A binder for this site on CtsR, a transcriptional regulator from Bacillota, has to reconcile two kinds of chemistry. The target's helices present aliphatic and aromatic side chains that favor burial, while charged and polar groups close by need either water or a suitable partner. The task for a 72-residue minibinder is to cover the former without stranding the latter.

The target sequence is: MVKLARLSNIIEEFIKTMLRSADDGIIEIKRNELAQQFDCAPSQINYVLTTRFTSDKGYYIESRRGGGGYIRIVRLNINDNEYINNLILNIIGDSITKTKAFSLIDNFIEEDILTEREGKIIKGVLSDRSLGECKDTNELRANILKNILIVLLS

The starting binder sequence is: SEEEDVALYRAAIIGAVRLSIANMKSSGGKINERKLVNDLRALARKLIKNLTESSRQRLEAVFWATVAEALQ

Predicted starting complex, target first:
């Protein structure tokens, strides 16, 4: 238990170090190579990725199913407009839940990208009360959020 | 124990250096060597911070030896 928790922290710090060293904040690596280098099960790599490298913490992860899968880890840099625009569109995508959208907005408030008042207004617009509760609400939320952020960040 | 920690950190340092430098070599120049080595050194020093001075010196030597070997 303690060894597994310590190893997870080491893997996390290693991935953060690789991301910091890459000029575009992007790394591509095979999950099996990480597991081999740290002498752990691939499931522990997945645990680290899903708990420590989430979109609300400023990361985007893309993985291919099957075939020893490469993973692509992207560190969001909210101080770079071109980078921010691309990452926001990729992270929000075609659909976003209320919870994930609000977490993203909270992060922008913390980073002084949005004022608290702007964040409050945007949350109000994106709430289930405003958008209704239907099958396509998450798609509508994503479209609205992307357009708001394009206006505010451009 | 400290000897268990030294073994863990030795393996982690060797693995991190080898994997990072291999990735740098395949990156087509998008990863700066000097910055990567400096960042890896900072990581290694953070990992071994709470070990005795003797253990830290040995693991730092492992770090530099691994960097030199991997850059060949």
């Amino acid at each position: 238990m303690v060894k597994l928790a310590r190893l997870s922290n080491i893997i996390e710090e290693f991935i953060k170090t690789m991301l910091r060293s890459a000029d575009d904040g992007i790394i591509e690596i095979k999950r099996n190579e990480l597991a081999q280098q740290f002498d752990c099960a691939p499931s522990q790599i997945n645990y680290v990725l899903t708990t420590r490298f989430t979109s609300d913490k400023g990361y985007y992860i893309e993985s291919r199913r099957g075939g020893g899968g490469y993973i692509r880890i992207v560190r969001l840099n909210i101080n770079d407009n071109e980078y921010i625009n691309n990452l926001i569109l990729n992270i929000i995508g075609d659909s976003i839940t209320k919870t994930k959208a609000f977490s993203l907005i909270d992060n922008f408030i913390e980073e002084d990208i949005l004022t608290e008042r702007e964040g409050k207004i945007i949350k109000g617009v994106l709430s289930d009360r405003s958008l209704g509760e239907c099958k396509d609400t998450n798609e509508l939320r994503a479209n609205i959020l992307k357009n708001i952020l394009i206006v505010l960040l451009s | 124990s400290e000897e268990e920690d030294v073994a863990l950190y030795r393996a982690a340092i060797i693995g991190a250096v080898r994997l990072s430098i291999a990735n740098m070599k395949s990156s087509g120049g998008k990863i700066n060597e000097r910055k990567l080595v400096n960042d890896l050194r900072a990581l290694a020093r953070k990992l071994i911070k709470n070990l005795t001075e003797s253990s830290r010196q040995r693991l730092e030597a492992v770090f530099w030896a691994t960097v030199a070997e991997a850059l060949q």

All structures and outcomes described here are computed predictions, and none has been checked by experiment.

In the starting design, the binder's first helix runs across target I10, F14 and M18, a loop meets target residues S21 through D24, and the second helix returns past target S21, E13 and I10. Each step makes one replacement in the best design so far and is judged against that design.

The first step, D5K, is predicted to impair binding. Binder D5, early in the first helix, forms a salt bridge with target R6, and with lysine there the binder cannot be placed reliably on the target. Reversing the charge probably turns an attraction into a repulsion, and aspartate is retained.

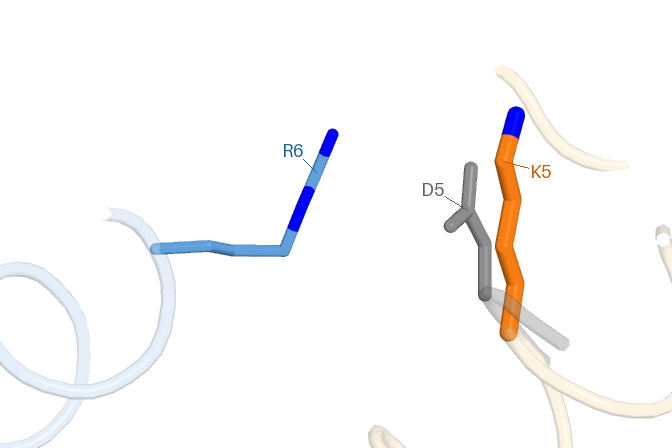
D5K is shown beside target R6, with the old side chain in gray, the new one in orange and the target in blue. Each close-up shows one of several predicted models, with close polar atoms joined by dashes; some don't hold up in repeat predictions, and the text doesn't count them.

With L8I, predicted affinity falls. Binder L8 rests against target R6 and I10, whereas the isoleucine variant yields no dependable model of the complex. The two side chains are equal in size and similarly hydrophobic, so shape is the likely cause: isoleucine branches closer to the backbone and may fit this helical position less well. Leucine stays.

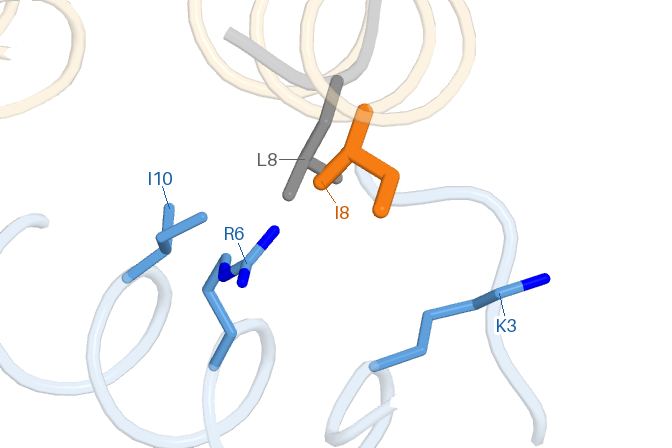
L8I is shown with target K3, R6 and I10.

The replacement N23I is predicted to improve binding. Near the end of the first helix, binder N23 lies against target M18, and isoleucine keeps that contact while also reaching target I29. A nonpolar side chain plausibly suits these neighbors better than an amide does. Elsewhere, binder S20 settles against target M18 and binder K30 against target D24, although binder K35 loses its hydrogen bond to the backbone of target R20. N23I is carried forward.

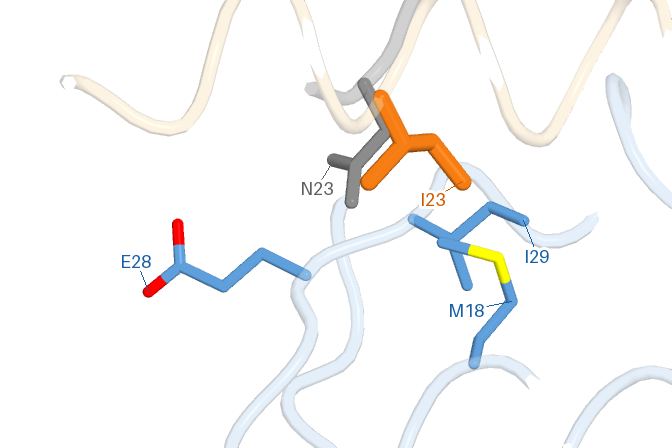
N23I is shown with target M18, E28 and I29.

In the second helix, K35Q lowers predicted affinity. Binder K35 now leans on target S21, but glutamine makes no lasting contact, and the adjacent binder L36 also parts from S21. The long lysine side chain may help to close this edge of the interface, and it is kept.

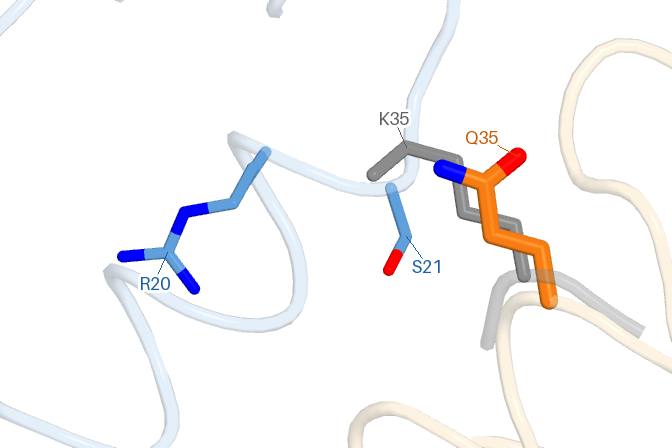
K35Q is shown with target R20 and S21.

For L19K, the predicted loss of affinity is large. Binder L19, in the first helix, nestles among target F14, I29, L34 and Q37, and no reliable bound arrangement emerges with lysine. Burying a charge in such a largely nonpolar setting would cost the lysine its hydration, which may explain the result. The design keeps L19.

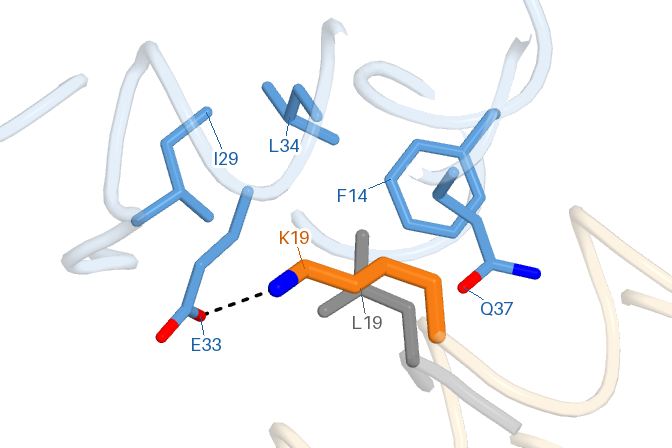
L19K is shown with target F14, I29, E33, L34 and Q37.

In the loop, K30W is predicted to impair binding severely. Binder K30 shares a backbone hydrogen bond with target D23 and lies along target D24, with which it forms a salt bridge. The tryptophan variant has no well-defined placement. An indole cannot supply the charge pairing, and its bulk may also disturb the meeting of the two backbones, so lysine remains.

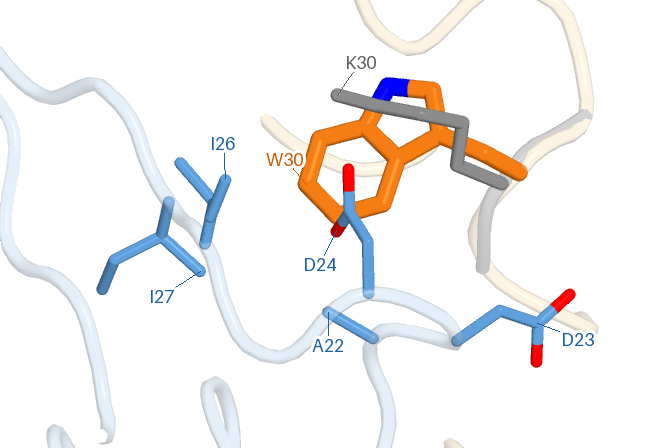
K30W is shown with target A22, D23, D24, I26 and I27.

The next step is I23L, and predicted affinity falls. Leucine touches target M18 and I29 just as isoleucine does, so the contacts do not explain the difference. Isoleucine, which is retained, may simply fit more closely. The preference is opposite to that at binder position 8, a reminder that the choice between these isomers depends on the site.

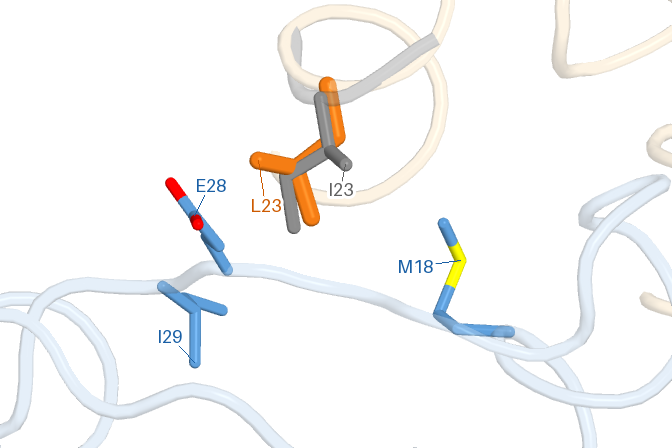
I23L is shown with target M18, E28 and I29.

L8Q is predicted to impair binding. In the best design so far, binder L8 contacts target K3, R6 and I10, while glutamine keeps only R6, adding a hydrogen bond to it. Binder E4 gains a salt bridge with target K3 and binder Y9 a hydrogen bond to target R6, but binder L36 leaves target S21. The new polar interactions apparently fail to repay the lost nonpolar cover of I10. Leucine again stays.

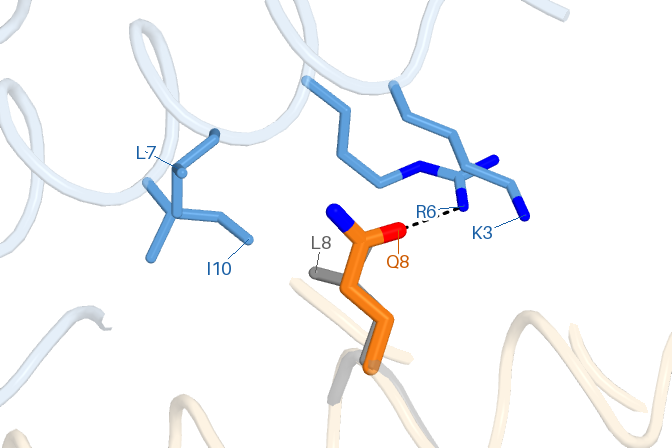
L8Q is shown with target K3, R6, L7 and I10.

With L36Y, predicted affinity falls sharply. Binder L36 sits in the second helix against target S21, and the tyrosine variant cannot be positioned with any certainty. A larger, rigid ring may not fit the space between the two proteins, though there is no trustworthy structure to confirm this. The replacement is dropped.

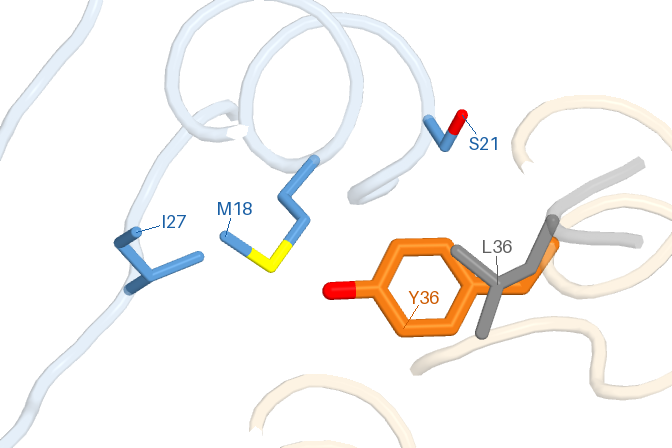
L36Y is shown with target M18, S21 and I27.

With S26R, predicted affinity rises sharply. Binder S26, at the end of the first helix, has no persistent contact with the target. Arginine forms a salt bridge with target E33, donates a hydrogen bond to the backbone of target E28 and lies against target Y70. Its length and charged tip appear to engage a region beyond the reach of serine. Although binder L36 loses contact with target S21, S26R is carried forward alongside N23I.

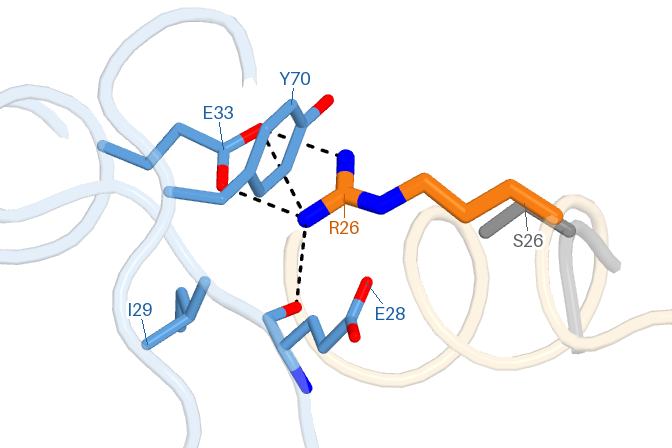
S26R is shown with target E28, I29, E33 and Y70.

The replacement L36Q is predicted to impair binding. Binder L36 now rests on target M18. Glutamine touches both M18 and target S21, while binder L19 loses contact with target I29. An amide is probably a poorer partner for methionine. Together with the tyrosine result, this suggests a need for a nonpolar side chain of moderate size, and leucine is kept.

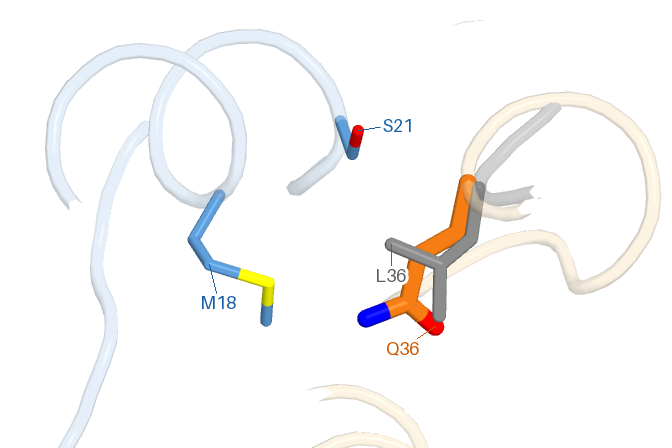
L36Q is shown with target M18 and S21.

R18L leaves predicted affinity essentially unchanged. At this position in the first helix, arginine and leucine both only graze target Q37, which presumably explains why their very different chemistry matters so little. A new contact between binder S20 and target F14 brings no evident benefit, and R18 remains.

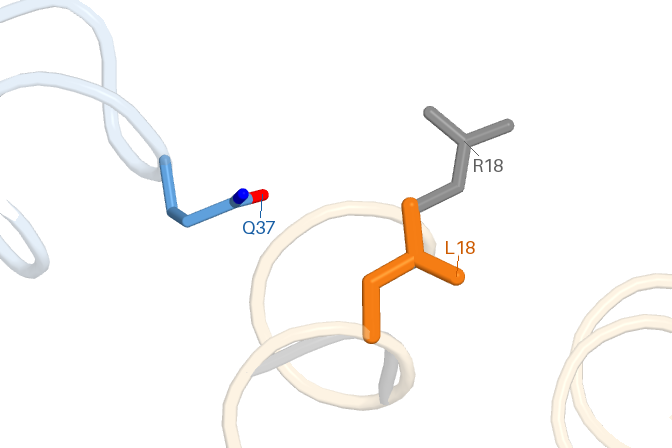
R18L is shown with target Q37.

After A12P, predicted affinity falls. Binder A12 sits against target I10, whereas proline gives up that contact and merely brushes target F38. The salt bridge between binder D5 and target R6 also disappears. Proline lacks the backbone hydrogen needed for helical bonding, so distortion of the first helix could account for both losses. Alanine is retained.

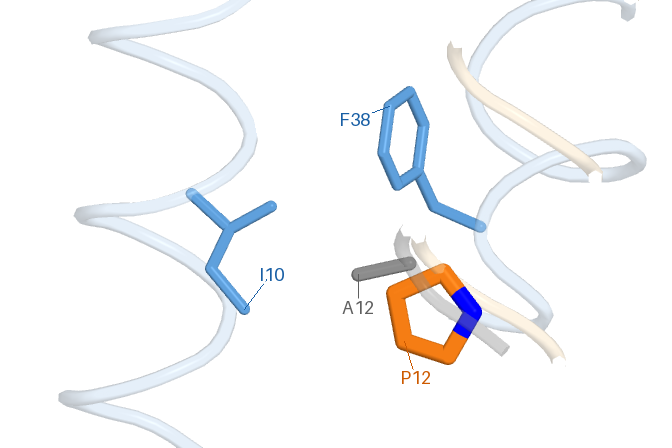
A12P is shown with target I10 and F38.

S20G is predicted to improve binding. Binder S20, in the first helix, contacts target M18, while glycine only skims target F14 and M18. At the same time, binder L40 in the second helix comes to rest on F14. Removing the serine side chain may spare a hydroxyl from burial and let the surfaces fit more closely, outweighing the usual cost of glycine in a helix. S20G is carried forward.

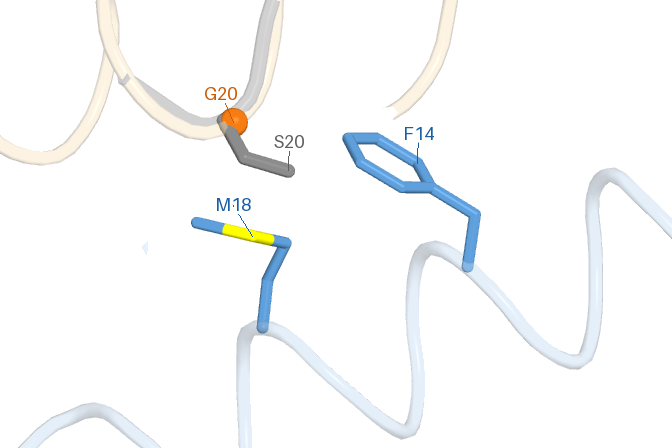
S20G is shown with target F14 and M18.

For L40R, predicted affinity falls steeply. Binder L40 contacts target F14, whereas arginine lies against target T17 and M18 and hydrogen-bonds to T17. Binder Y9 gains a hydrogen bond to target R6 and binder I23 reaches F14, but binder L8 and A16 lose target I10 and F38, respectively. A bulky, charged group beside the hydrophobic patch seems to unsettle packing well beyond its own position. Leucine stays.

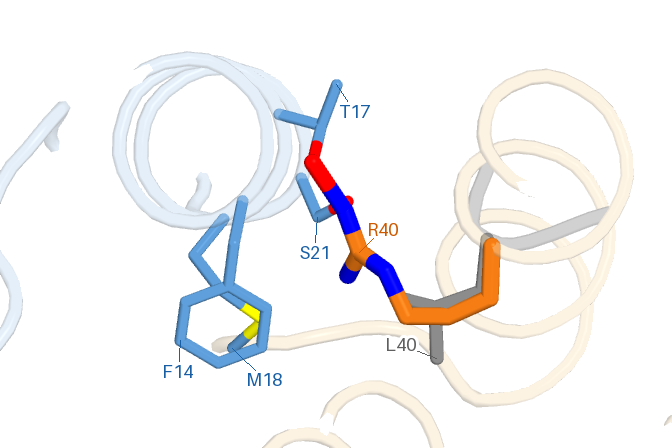
L40R is shown with target F14, T17, M18 and S21.

D39S makes little difference to predicted binding. Binder D39, in the second helix, hydrogen-bonds to target S21, while serine has only glancing contact with target T17 and S21. Hydrogen bonds appear from binder Y9 to target R6 and from binder K35 to the backbone of target R20, and binder L8 loses target I10. These changes may roughly cancel, and the replacement is not adopted.

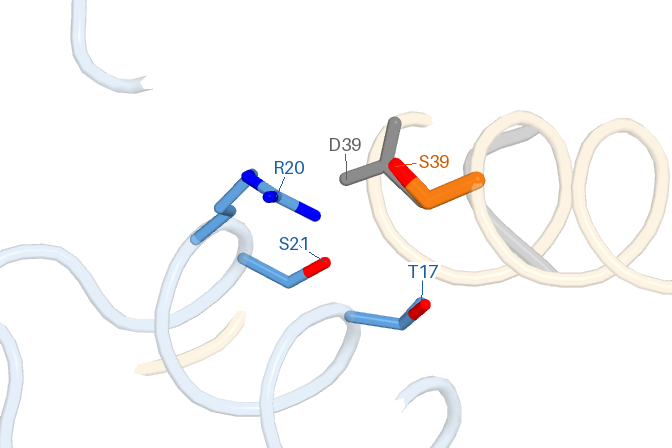
D39S is shown with target T17, R20 and S21.

With L40Q, predicted affinity holds about level. Glutamine trades leucine's packing against target F14 for faint contacts with target F14, T17 and M18. That packing therefore appears dispensable, and the penalty for arginine more likely reflects its charge or size. The result also cautions against crediting the effect of S20G to the L40 contact alone. L40 is kept.

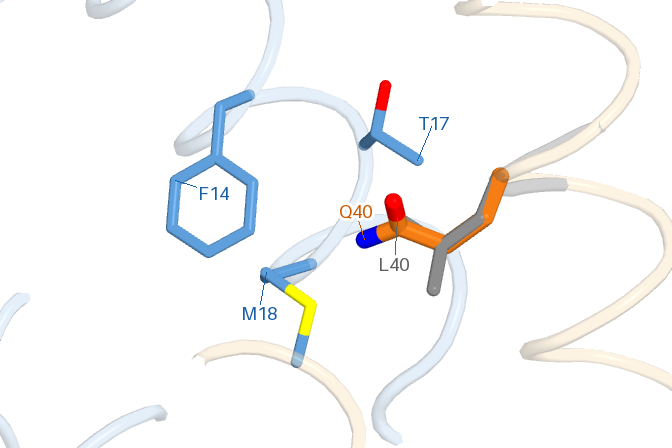
L40Q is shown with target F14, T17 and M18.

K30R is predicted to leave binding much as it is. Arginine preserves lysine's backbone hydrogen bond with target D23, along with its packing and salt bridge to target D24. It adds a hydrogen bond to the backbone of target I26, with no clear gain. Set beside the tryptophan result, this suggests that either flexible, positive side chain suits the loop. Lysine remains.

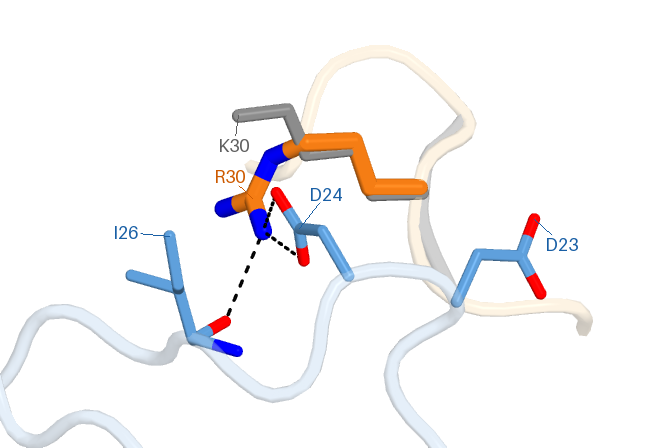
K30R is shown with target D23, D24 and I26.

The best design overall is S20G+N23I+S26R. Its interface is modelled with confidence, and its predicted affinity is far higher than that of the starting binder.

Its sequence is: SEEEDVALYRAAIIGAVRLGIAIMKRSGGKINERKLVNDLRALARKLIKNLTESSRQRLEAVFWATVAEALQ

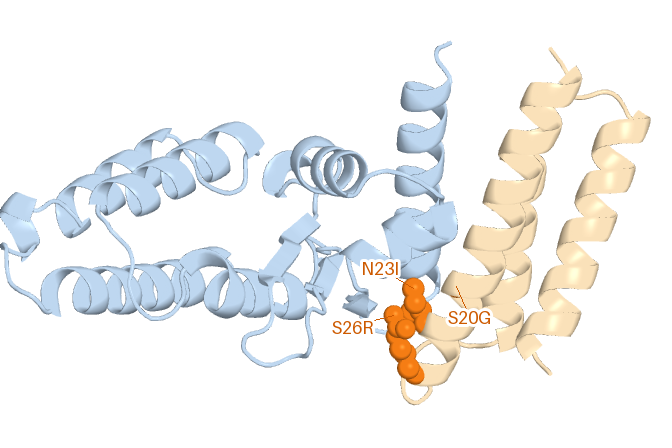
The final complex is shown with the target in pale blue, the binder in pale orange and the side chains that differ from the start as orange spheres.

Against this target, the predictions favor a closely fitted nonpolar face over target I10, F14, M18 and I29. On the binder's first helix, that means leucine at positions 8 and 19, alanine at 12, glycine at 20 and isoleucine at 23. On the second, it means leucine at 36, with lysine preferred to glutamine at 35. Binder Y9, A16, I31, L43 and L47 complete the modelled packing, although no step tests them.

Around this face, the predictions favor complementary charges: binder D5 opposite target R6, binder R26 reaching target E33, and lysine or arginine at binder position 30 opposite target D24. Binder K46 also pairs with target E13 but is not varied. Binder positions 18, 39 and 40 are more forgiving, accepting leucine, serine and glutamine, respectively. The changes to avoid in the binder are a positive charge at 5, 19 or 40, a large aromatic ring at 30 or 36, glutamine at 8 or 36, and proline at 12. Even exchanging leucine and isoleucine at 8 or 23 lowers predicted affinity, so the nonpolar face appears to need a matching shape as well as matching chemistry.